# Shaping an antibody Fv against a calponin-homology domain

The target is the calponin-homology (CH) domain of Rac guanine nucleotide exchange factor B from Dictyostelium discoideum.

Target sequence: SSLEQTARKWVCDVLEIQLEDDKTFYELFKNGVLLCRLINKLRGGTIKRINESTISFKQLENIENYLKACKTLGLQSVNLFNSIDLHENKDISLVITNIVVLGKHAS

Starting antibody, with VH and VL each numbered sequentially: VH: EVQLVQSGAEVKKPGSSVKVSCKASGYTFTSYFIHWVRQAPGQGLEWIGEIYAKYGQTKYNQKFKDRATLTVDKSTSTAYMELSSLRSEDTAVYYCARVGMGPEDSGDDVWGQGTLVTVSS VL: DIQMTQSPSSVSASVGDRVTITCKASQSIGDDLAWYQQKPGKSPKLLIYKASILQSGVPSRFSDSGSGTDFTLTISSLQPEDFATYFCQQEKDNPITFGGGTKVEIK

Modelled complex:
Amino acid sequence: SSLEQTARKWVCDVLEIQLEDDKTFYELFKNGVLLCRLINKLRGGTIKRINESTISFKQLENIENYLKACKTLGLQSVNLFNSIDLHENKDISLVITNIVVLGKHAS
Amino acid sequence: EVQLVQSGAEVKKPGSSVKVSCKASGYTFTSYFIHWVRQAPGQGLEWIGEIYAKYGQTKYNQKFKDRATLTVDKSTSTAYMELSSLRSEDTAVYYCARVGMGPEDSGDDVWGQGTLVTVSS
Amino acid sequence: DIQMTQSPSSVSASVGDRVTITCKASQSIGDDLAWYQQKPGKSPKLLIYKASILQSGVPSRFSDSGSGTDFTLTISSLQPEDFATYFCQQEKDNPITFGGGTKVEIK
Repeated sequence: SSLEQTARKWVCDVLEIQLEDDKTFYELFKNGVLLCRLINKLRGGTIKRINESTISFKQLENIENYLKACKTLGLQSVNLFNSIDLHENKDISLVITNIVVLGKHAS
Repeated sequence: EVQLVQSGAEVKKPGSSVKVSCKASGYTFTSYFIHWVRQAPGQGLEWIGEIYAKYGQTKYNQKFKDRATLTVDKSTSTAYMELSSLRSEDTAVYYCARVGMGPEDSGDDVWGQGTLVTVSS
Repeated sequence: DIQMTQSPSSVSASVGDRVTITCKASQSIGDDLAWYQQKPGKSPKLLIYKASILQSGVPSRFSDSGSGTDFTLTISSLQPEDFATYFCQQEKDNPITFGGGTKVEIK
């Protein structure tokens, strides 16, 4: 979607990376690592530890830390998602919307 | 004070089920995972699975996937582990543990006192 | 599954001795390693996590070295309260697995 493309472009620009074209948004963001890196680019040192583990609770910890940071940065709860919306692929459109809103908030 | 208090010891016959409770206090129950680990007499530790109290989401060691069920009751801040089709090799002490999440809780863990489950004819 | 091989299975030492315990993972786990102490009849107690970070309240005589596949727990000067069995644990991949344990006994 155009909203998804907006989110992908912003992530690439902020993190100075390329995202693999053949991966879904879910596959790229499931582990929460890119989300935590976004927060740390916007406000250095905010997330002290980013888990590289494949264990579910470690990945959910990443996502929960991202969501806490979004709240601290002033995002309203309507623009947040439940961590399982991402980690269990329950509603990726909420995740995409959150990232776009974070980008607008940061600009 | 963060505490995990488990239900008492159980003696079970082969083929039956056991349900061990783990009552949490002193922290926000829905903010943490509860892990279940067992230890057979004189043996090492074996991870059974985990449950995220916030959503009830579970992951299991594949070894136990067919027989173990992890649940939570948010209203009583209690986690449960049920193991079915018991065999003599399931005789062990069963532990629940809360594992720290987030930057201020990383590495902080709390274990229940353990529940001995004995499976014998 | 990632196999965690501990050695030795037991060690007899005197108060004041330096004690080392090794733990080898069957594949790289980075620094996703923890060490636990367990006294008879008690639940395990976390000593070290992320292969280097001492849990709050753990004496500085405990330390870890290593990364990847080979890790060593060191007790620099054994104390009477250090009688226990020690376990390593990996948190890199599901299922979480533990070493077989090392029993530390005083001569």

All structures and binding effects described here are computed, and none has been measured.

## VH loops and the Phe57 helix

The first mutant changes VH lysine 54, which forms a salt bridge with target Glu64, to asparagine. It comes out behind the starting design in the prediction. Its placement on the target is uncertain, but a shorter, neutral side chain cannot keep the charge pair, which probably explains the loss.

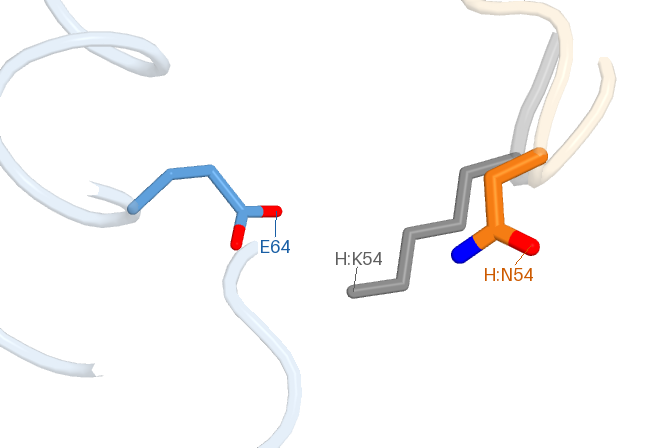
VH lysine 54 (gray) to asparagine (orange) beside target Glu64 (blue), with the mutant laid onto the earlier pose. Throughout, dashed lines are the polar contacts of just the one model drawn; some don't hold up in repeat predictions, and the text doesn't count them.

Next, VH glutamate 50 to valine is paired with VL isoleucine 96 to arginine. The glutamate lies against target Phe57 and hydrogen bonds to its backbone, while the isoleucine touches target Ile55. The pair scores far below the start and yields no reliable pose. Losing a hydrogen bond or putting a charge beside a greasy side chain could each be responsible.

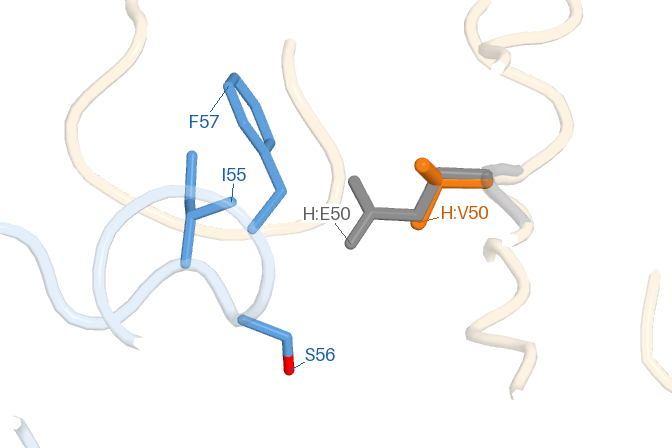
VH glutamate 50 to valine, overlaid on the earlier pose near target Ile55, Ser56 and Phe57.

Another mutant takes VH tyrosine 55 to serine and VH methionine 101 to isoleucine. The tyrosine rests on target Asn82 and Ile84, hydrogen bonding to the former, and the methionine lies along target Glu61 and Glu64. This one comes out far ahead in the prediction and becomes the best design so far.

VH Ser55 now hydrogen bonds to target Glu88, and VH Ile101 adds target Leu60 to the methionine's contacts. Neighbors shift too: VH Glu50 leaves target Phe57 to bond with Ser56, and VH Tyr52 trades its hydrogen bond to target Glu64 for contact with Leu60. Better nonpolar packing around that leucine may help, though neither replacement can take sole credit.

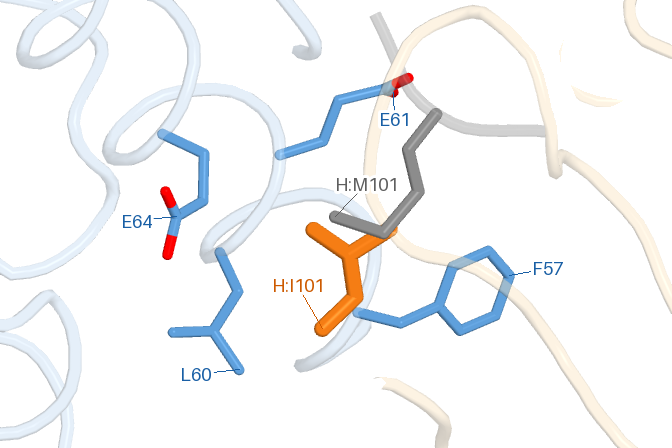
VH methionine 101 to isoleucine, with target Phe57, Leu60, Glu61 and Glu64.

On that new background come VH phenylalanine 33 to tryptophan and VL glutamate 91 to phenylalanine. The original ring covers target Ser56, Phe57 and Leu60. The glutamate touches target Phe57, forms a salt bridge with Lys58 and bonds to Ser53 through its own backbone. The prediction puts the mutant far behind, without a trustworthy pose. Crowding around target Phe57 and the missing salt bridge are both plausible causes.

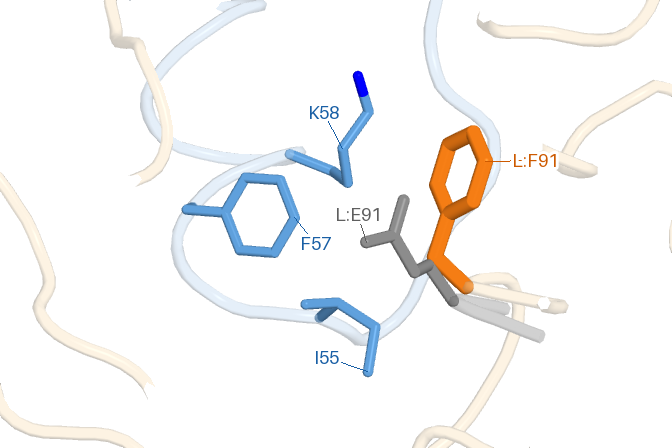
VL glutamate 91 to phenylalanine, with target Ile55, Phe57 and Lys58.

VH serine 55 to aspartate and VH isoleucine 101 to glycine alter the hydrogen bond partner of target Glu88 and the side chain covering target Leu60, Glu61 and Glu64. Together they score far below the best design so far. The pose is unresolved, but aspartate would likely repel target Glu88, and glycine has no side chain to lay against the helix.

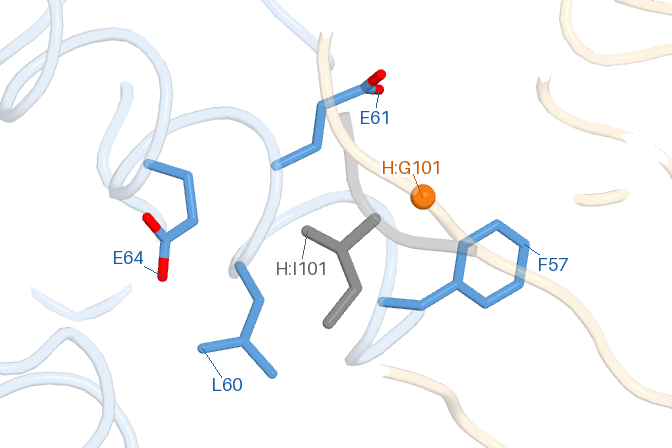
VH isoleucine 101 to glycine, superimposed on the earlier pose with target Phe57, Leu60, Glu61 and Glu64.

VH phenylalanine 33 to tryptophan returns, now with VH histidine 35 to tryptophan. Both original residues touch target Phe57. The mutant comes out far behind in the prediction and cannot be placed with confidence. Two indole rings may be more than this space can hold.

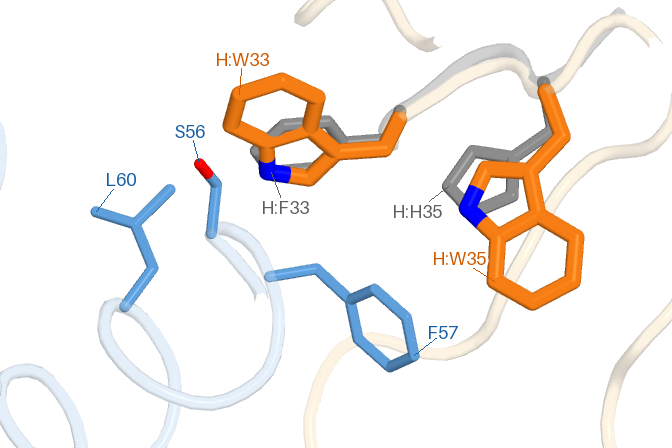
VH phenylalanine 33 and histidine 35, each to tryptophan, with target Ser56, Phe57 and Leu60.

## VL loops and the flank of CDR-H3

In the light chain, VL aspartate 32 to tryptophan accompanies VL lysine 92 to serine. The aspartate forms salt bridges with target Arg49 and Lys58. The lysine hydrogen bonds to the backbone of target Glu52, while its own backbone holds target Ser53 and Thr54. The result scores far below the best design so far, and its contacts are uncertain. Removing an acid from between positive charges is a likely cost, though the serine may contribute.

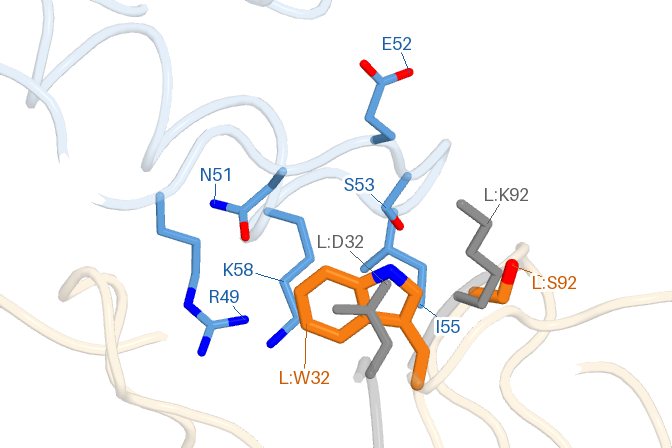
VL aspartate 32 to tryptophan and VL lysine 92 to serine, near target Arg49, Glu52, Ser53 and Lys58.

VH glycine 107 to aspartate changes a CDR-H3 residue that has no consistent contact with the target. It comes out about level in the prediction and is not carried forward. The aspartate finds no lasting partner either, which probably explains why it matters so little.

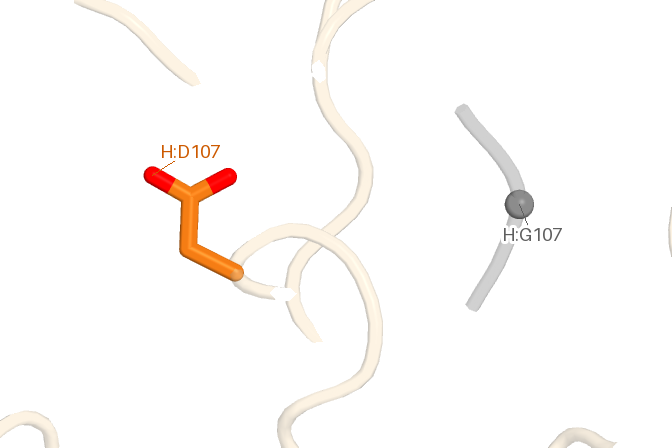
VH glycine 107 to aspartate, with the earlier binder laid onto the new pose and no target residue near enough to draw.

VL lysine 92 to tyrosine revisits the residue bonded to the target loop from Glu52 to Thr54. This mutant scores above the best design so far, and the tyrosine stays. Its ring lies against target Glu52 and Ser53, while its backbone still bonds to Ser53 and Thr54. A broad, flat surface apparently serves this loop better than the lysine's flexible reach to the Glu52 backbone.

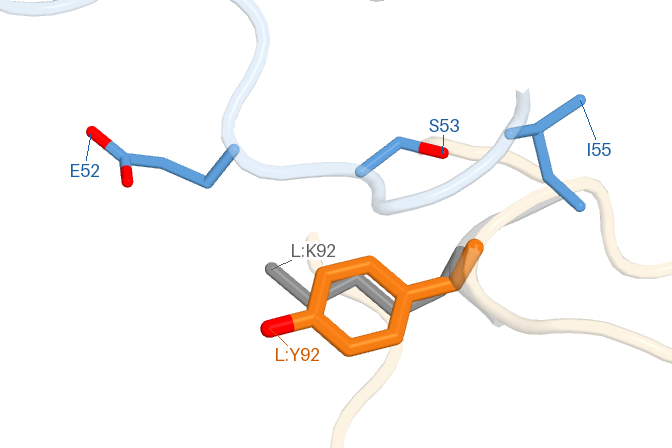
VL lysine 92 to tyrosine, with target Glu52, Ser53 and Ile55.

## VH Tyr52 and the VL side of the interface

The next mutant combines VH tyrosine 52 to tryptophan with VL lysine 50 to asparagine. The tyrosine sits on target Leu60 and Ile84. The lysine pairs with target Glu61 but also presses against the like-charged Arg49. In the prediction, the combination comes out behind.

The tryptophan keeps the tyrosine's contacts and adds target Glu88, and the asparagine hydrogen bonds to target Arg49 and Lys58. These gains do not explain the drop, which may instead reflect the lost salt bridge or a strained fit for the larger ring.

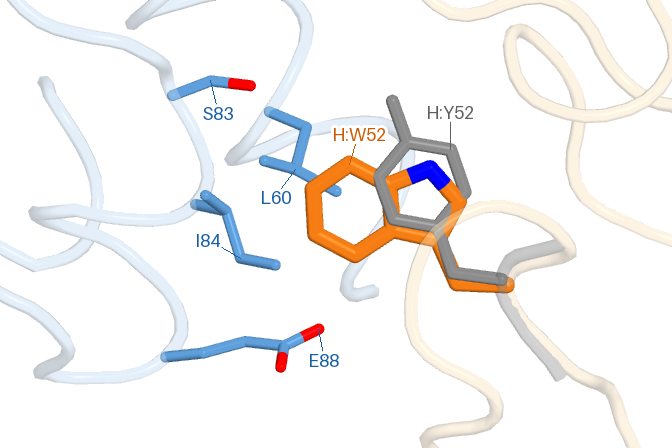
VH tyrosine 52 to tryptophan, with target Leu60, Ser83, Ile84 and Glu88.

VH tyrosine 52 to phenylalanine removes the hydroxyl from that same ring, while VL glutamate 91 to tyrosine replaces a salt bridge partner of target Lys58. The pair scores far below the best design so far, with no dependable pose. Both mutants with an aromatic residue at VL 91 fare badly, suggesting that the acid matters, although neither tests it alone.

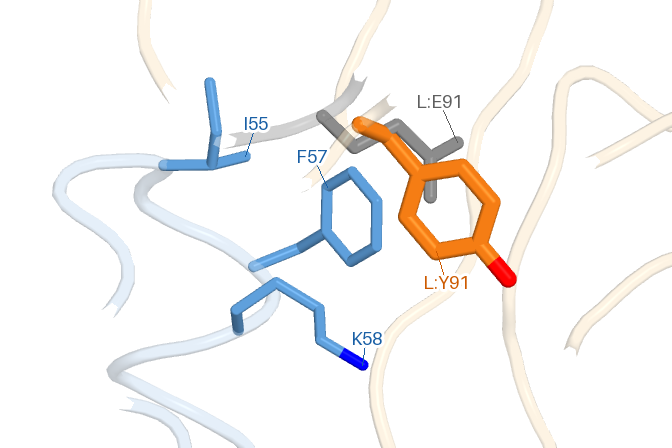
VL glutamate 91 to tyrosine, with target Ile55, Phe57 and Lys58.

VL aspartate 32 to glutamate lengthens the acid that bridges target Arg49 and Lys58, and VL tyrosine 92 to serine replaces the ring on target Glu52 and Ser53. This mutant lands far behind in the prediction. The glutamate keeps target Lys58 but loses Arg49, and the serine retains the backbone hydrogen bonds without the packing. Preserving charge and backbone bonding appears insufficient when side-chain shapes change.

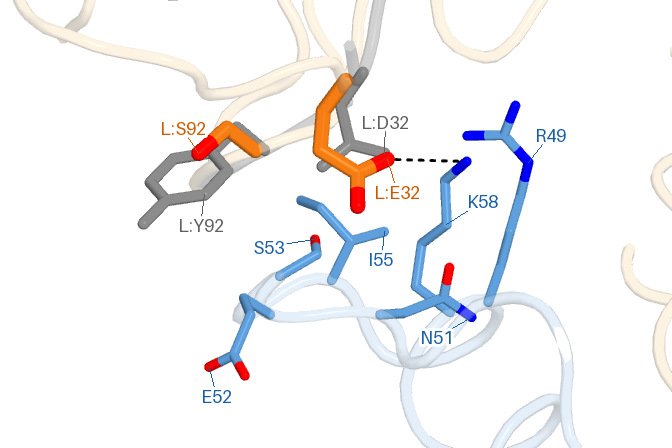
VL aspartate 32 to glutamate and VL tyrosine 92 to serine, near target Arg49, Glu52, Ser53 and Lys58.

VH tyrosine 52 to proline and VL tyrosine 92 to phenylalanine change the ring on target Leu60 and Ile84 and the ring on target Glu52 and Ser53. The mutant scores below the best design so far. Phenylalanine reproduces its predecessor's contacts, whereas proline only grazes target Glu88, and VH Ile101 loses touch with target Glu61. The proline is therefore the likelier cause.

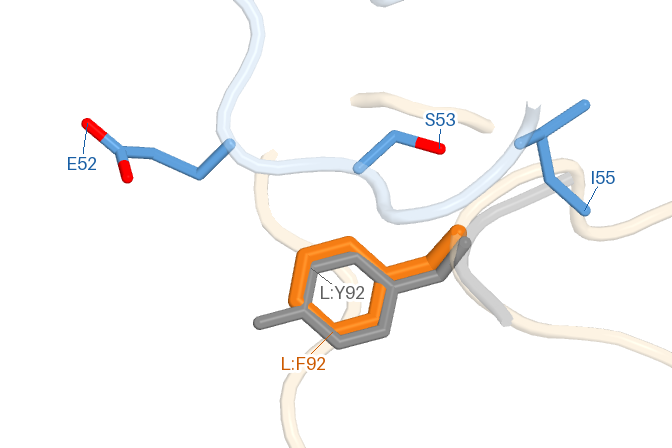
VL tyrosine 92 to phenylalanine, with target Glu52, Ser53 and Ile55.

## Around target Glu88

VH serine 55 to methionine changes only the residue that hydrogen bonds to target Glu88. It comes out far behind in the prediction. The methionine leans on target Ile84, and the hydrogen bond is gone. Together with the earlier tyrosine and aspartate variants, this suggests a preference for a small, neutral hydrogen bond donor.

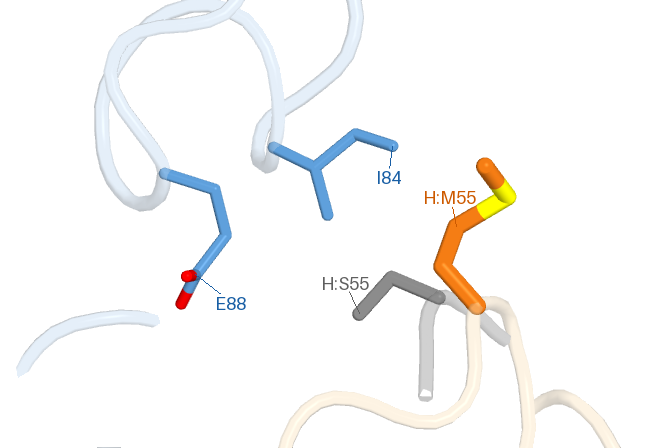
VH serine 55 to methionine, with target Ile84 and Glu88.

VH glutamine 57 to lysine comes with VH aspartate 108 to phenylalanine. The glutamine rests against target Glu88, and the aspartate has no regular partner on the target. The mutant scores above the best design so far, and both replacements are kept.

The lysine still touches target Glu88 without a modelled salt bridge, and the phenylalanine makes no persistent target contact. Elsewhere, VH Lys59 is no longer close to target Lys30, and VL Lys50 stops pressing on target Arg49 but remains nearby. A better charge balance may help, but the contacts do not settle the reason.

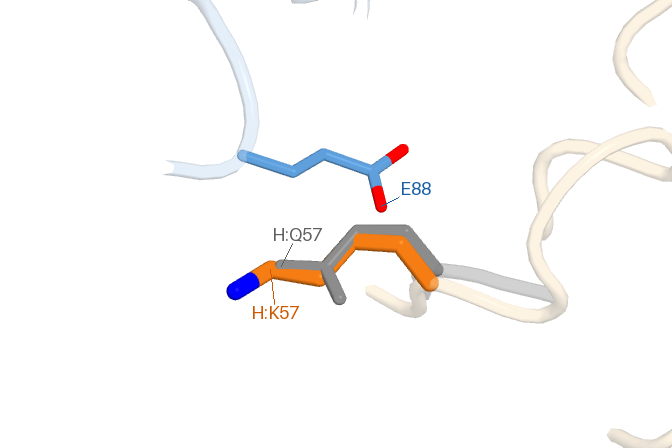
VH glutamine 57 to lysine, with target Glu88.

## What this target wants

That last mutant is the best overall and scores far above the start, with a confidently predicted interface. It carries VH Ser55, Lys57, Ile101 and Phe108, plus VL Tyr92.

Final design: VH: EVQLVQSGAEVKKPGSSVKVSCKASGYTFTSYFIHWVRQAPGQGLEWIGEIYAKSGKTKYNQKFKDRATLTVDKSTSTAYMELSSLRSEDTAVYYCARVGIGPEDSGFDVWGQGTLVTVSS VL: DIQMTQSPSSVSASVGDRVTITCKASQSIGDDLAWYQQKPGKSPKLLIYKASILQSGVPSRFSDSGSGTDFTLTISSLQPEDFATYFCQQEYDNPITFGGGTKVEIK

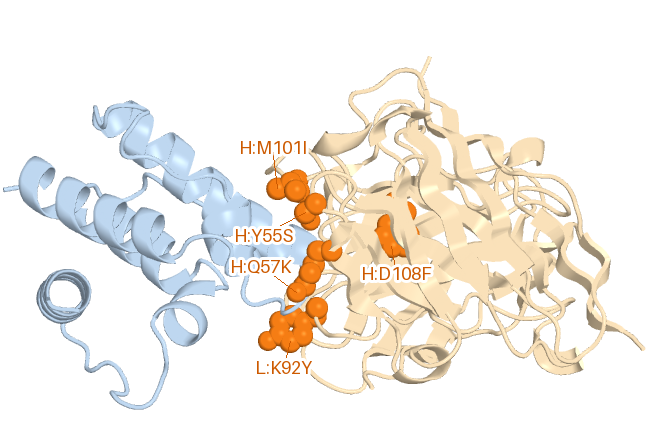
The final complex, with the target pale blue, the binder pale orange and side chains that differ from the start as orange spheres.

The predictions favor a snug, largely nonpolar center. VH Phe33, His35 and Val99 surround target Phe57, VH Tyr52 and Ile101 cover target Leu60, and VL Ile96 meets target Ile55. Beside that center, they favor acids at VL 31, 32 and 91 facing target Arg49 and Lys58, and VL Lys50 opposite target Glu61.

Single replacements give the clearest predicted preferences: lysine over asparagine at VH 54, a small hydrogen bond donor at VH 55 for target Glu88, and an aromatic ring at VL 92 against target Glu52 and Ser53. Paired replacements argue, less decisively, against larger rings around target Phe57, removing or lengthening the VL acids, placing a charge beside target Ile55, and stripping away the side chains that cover target Leu60.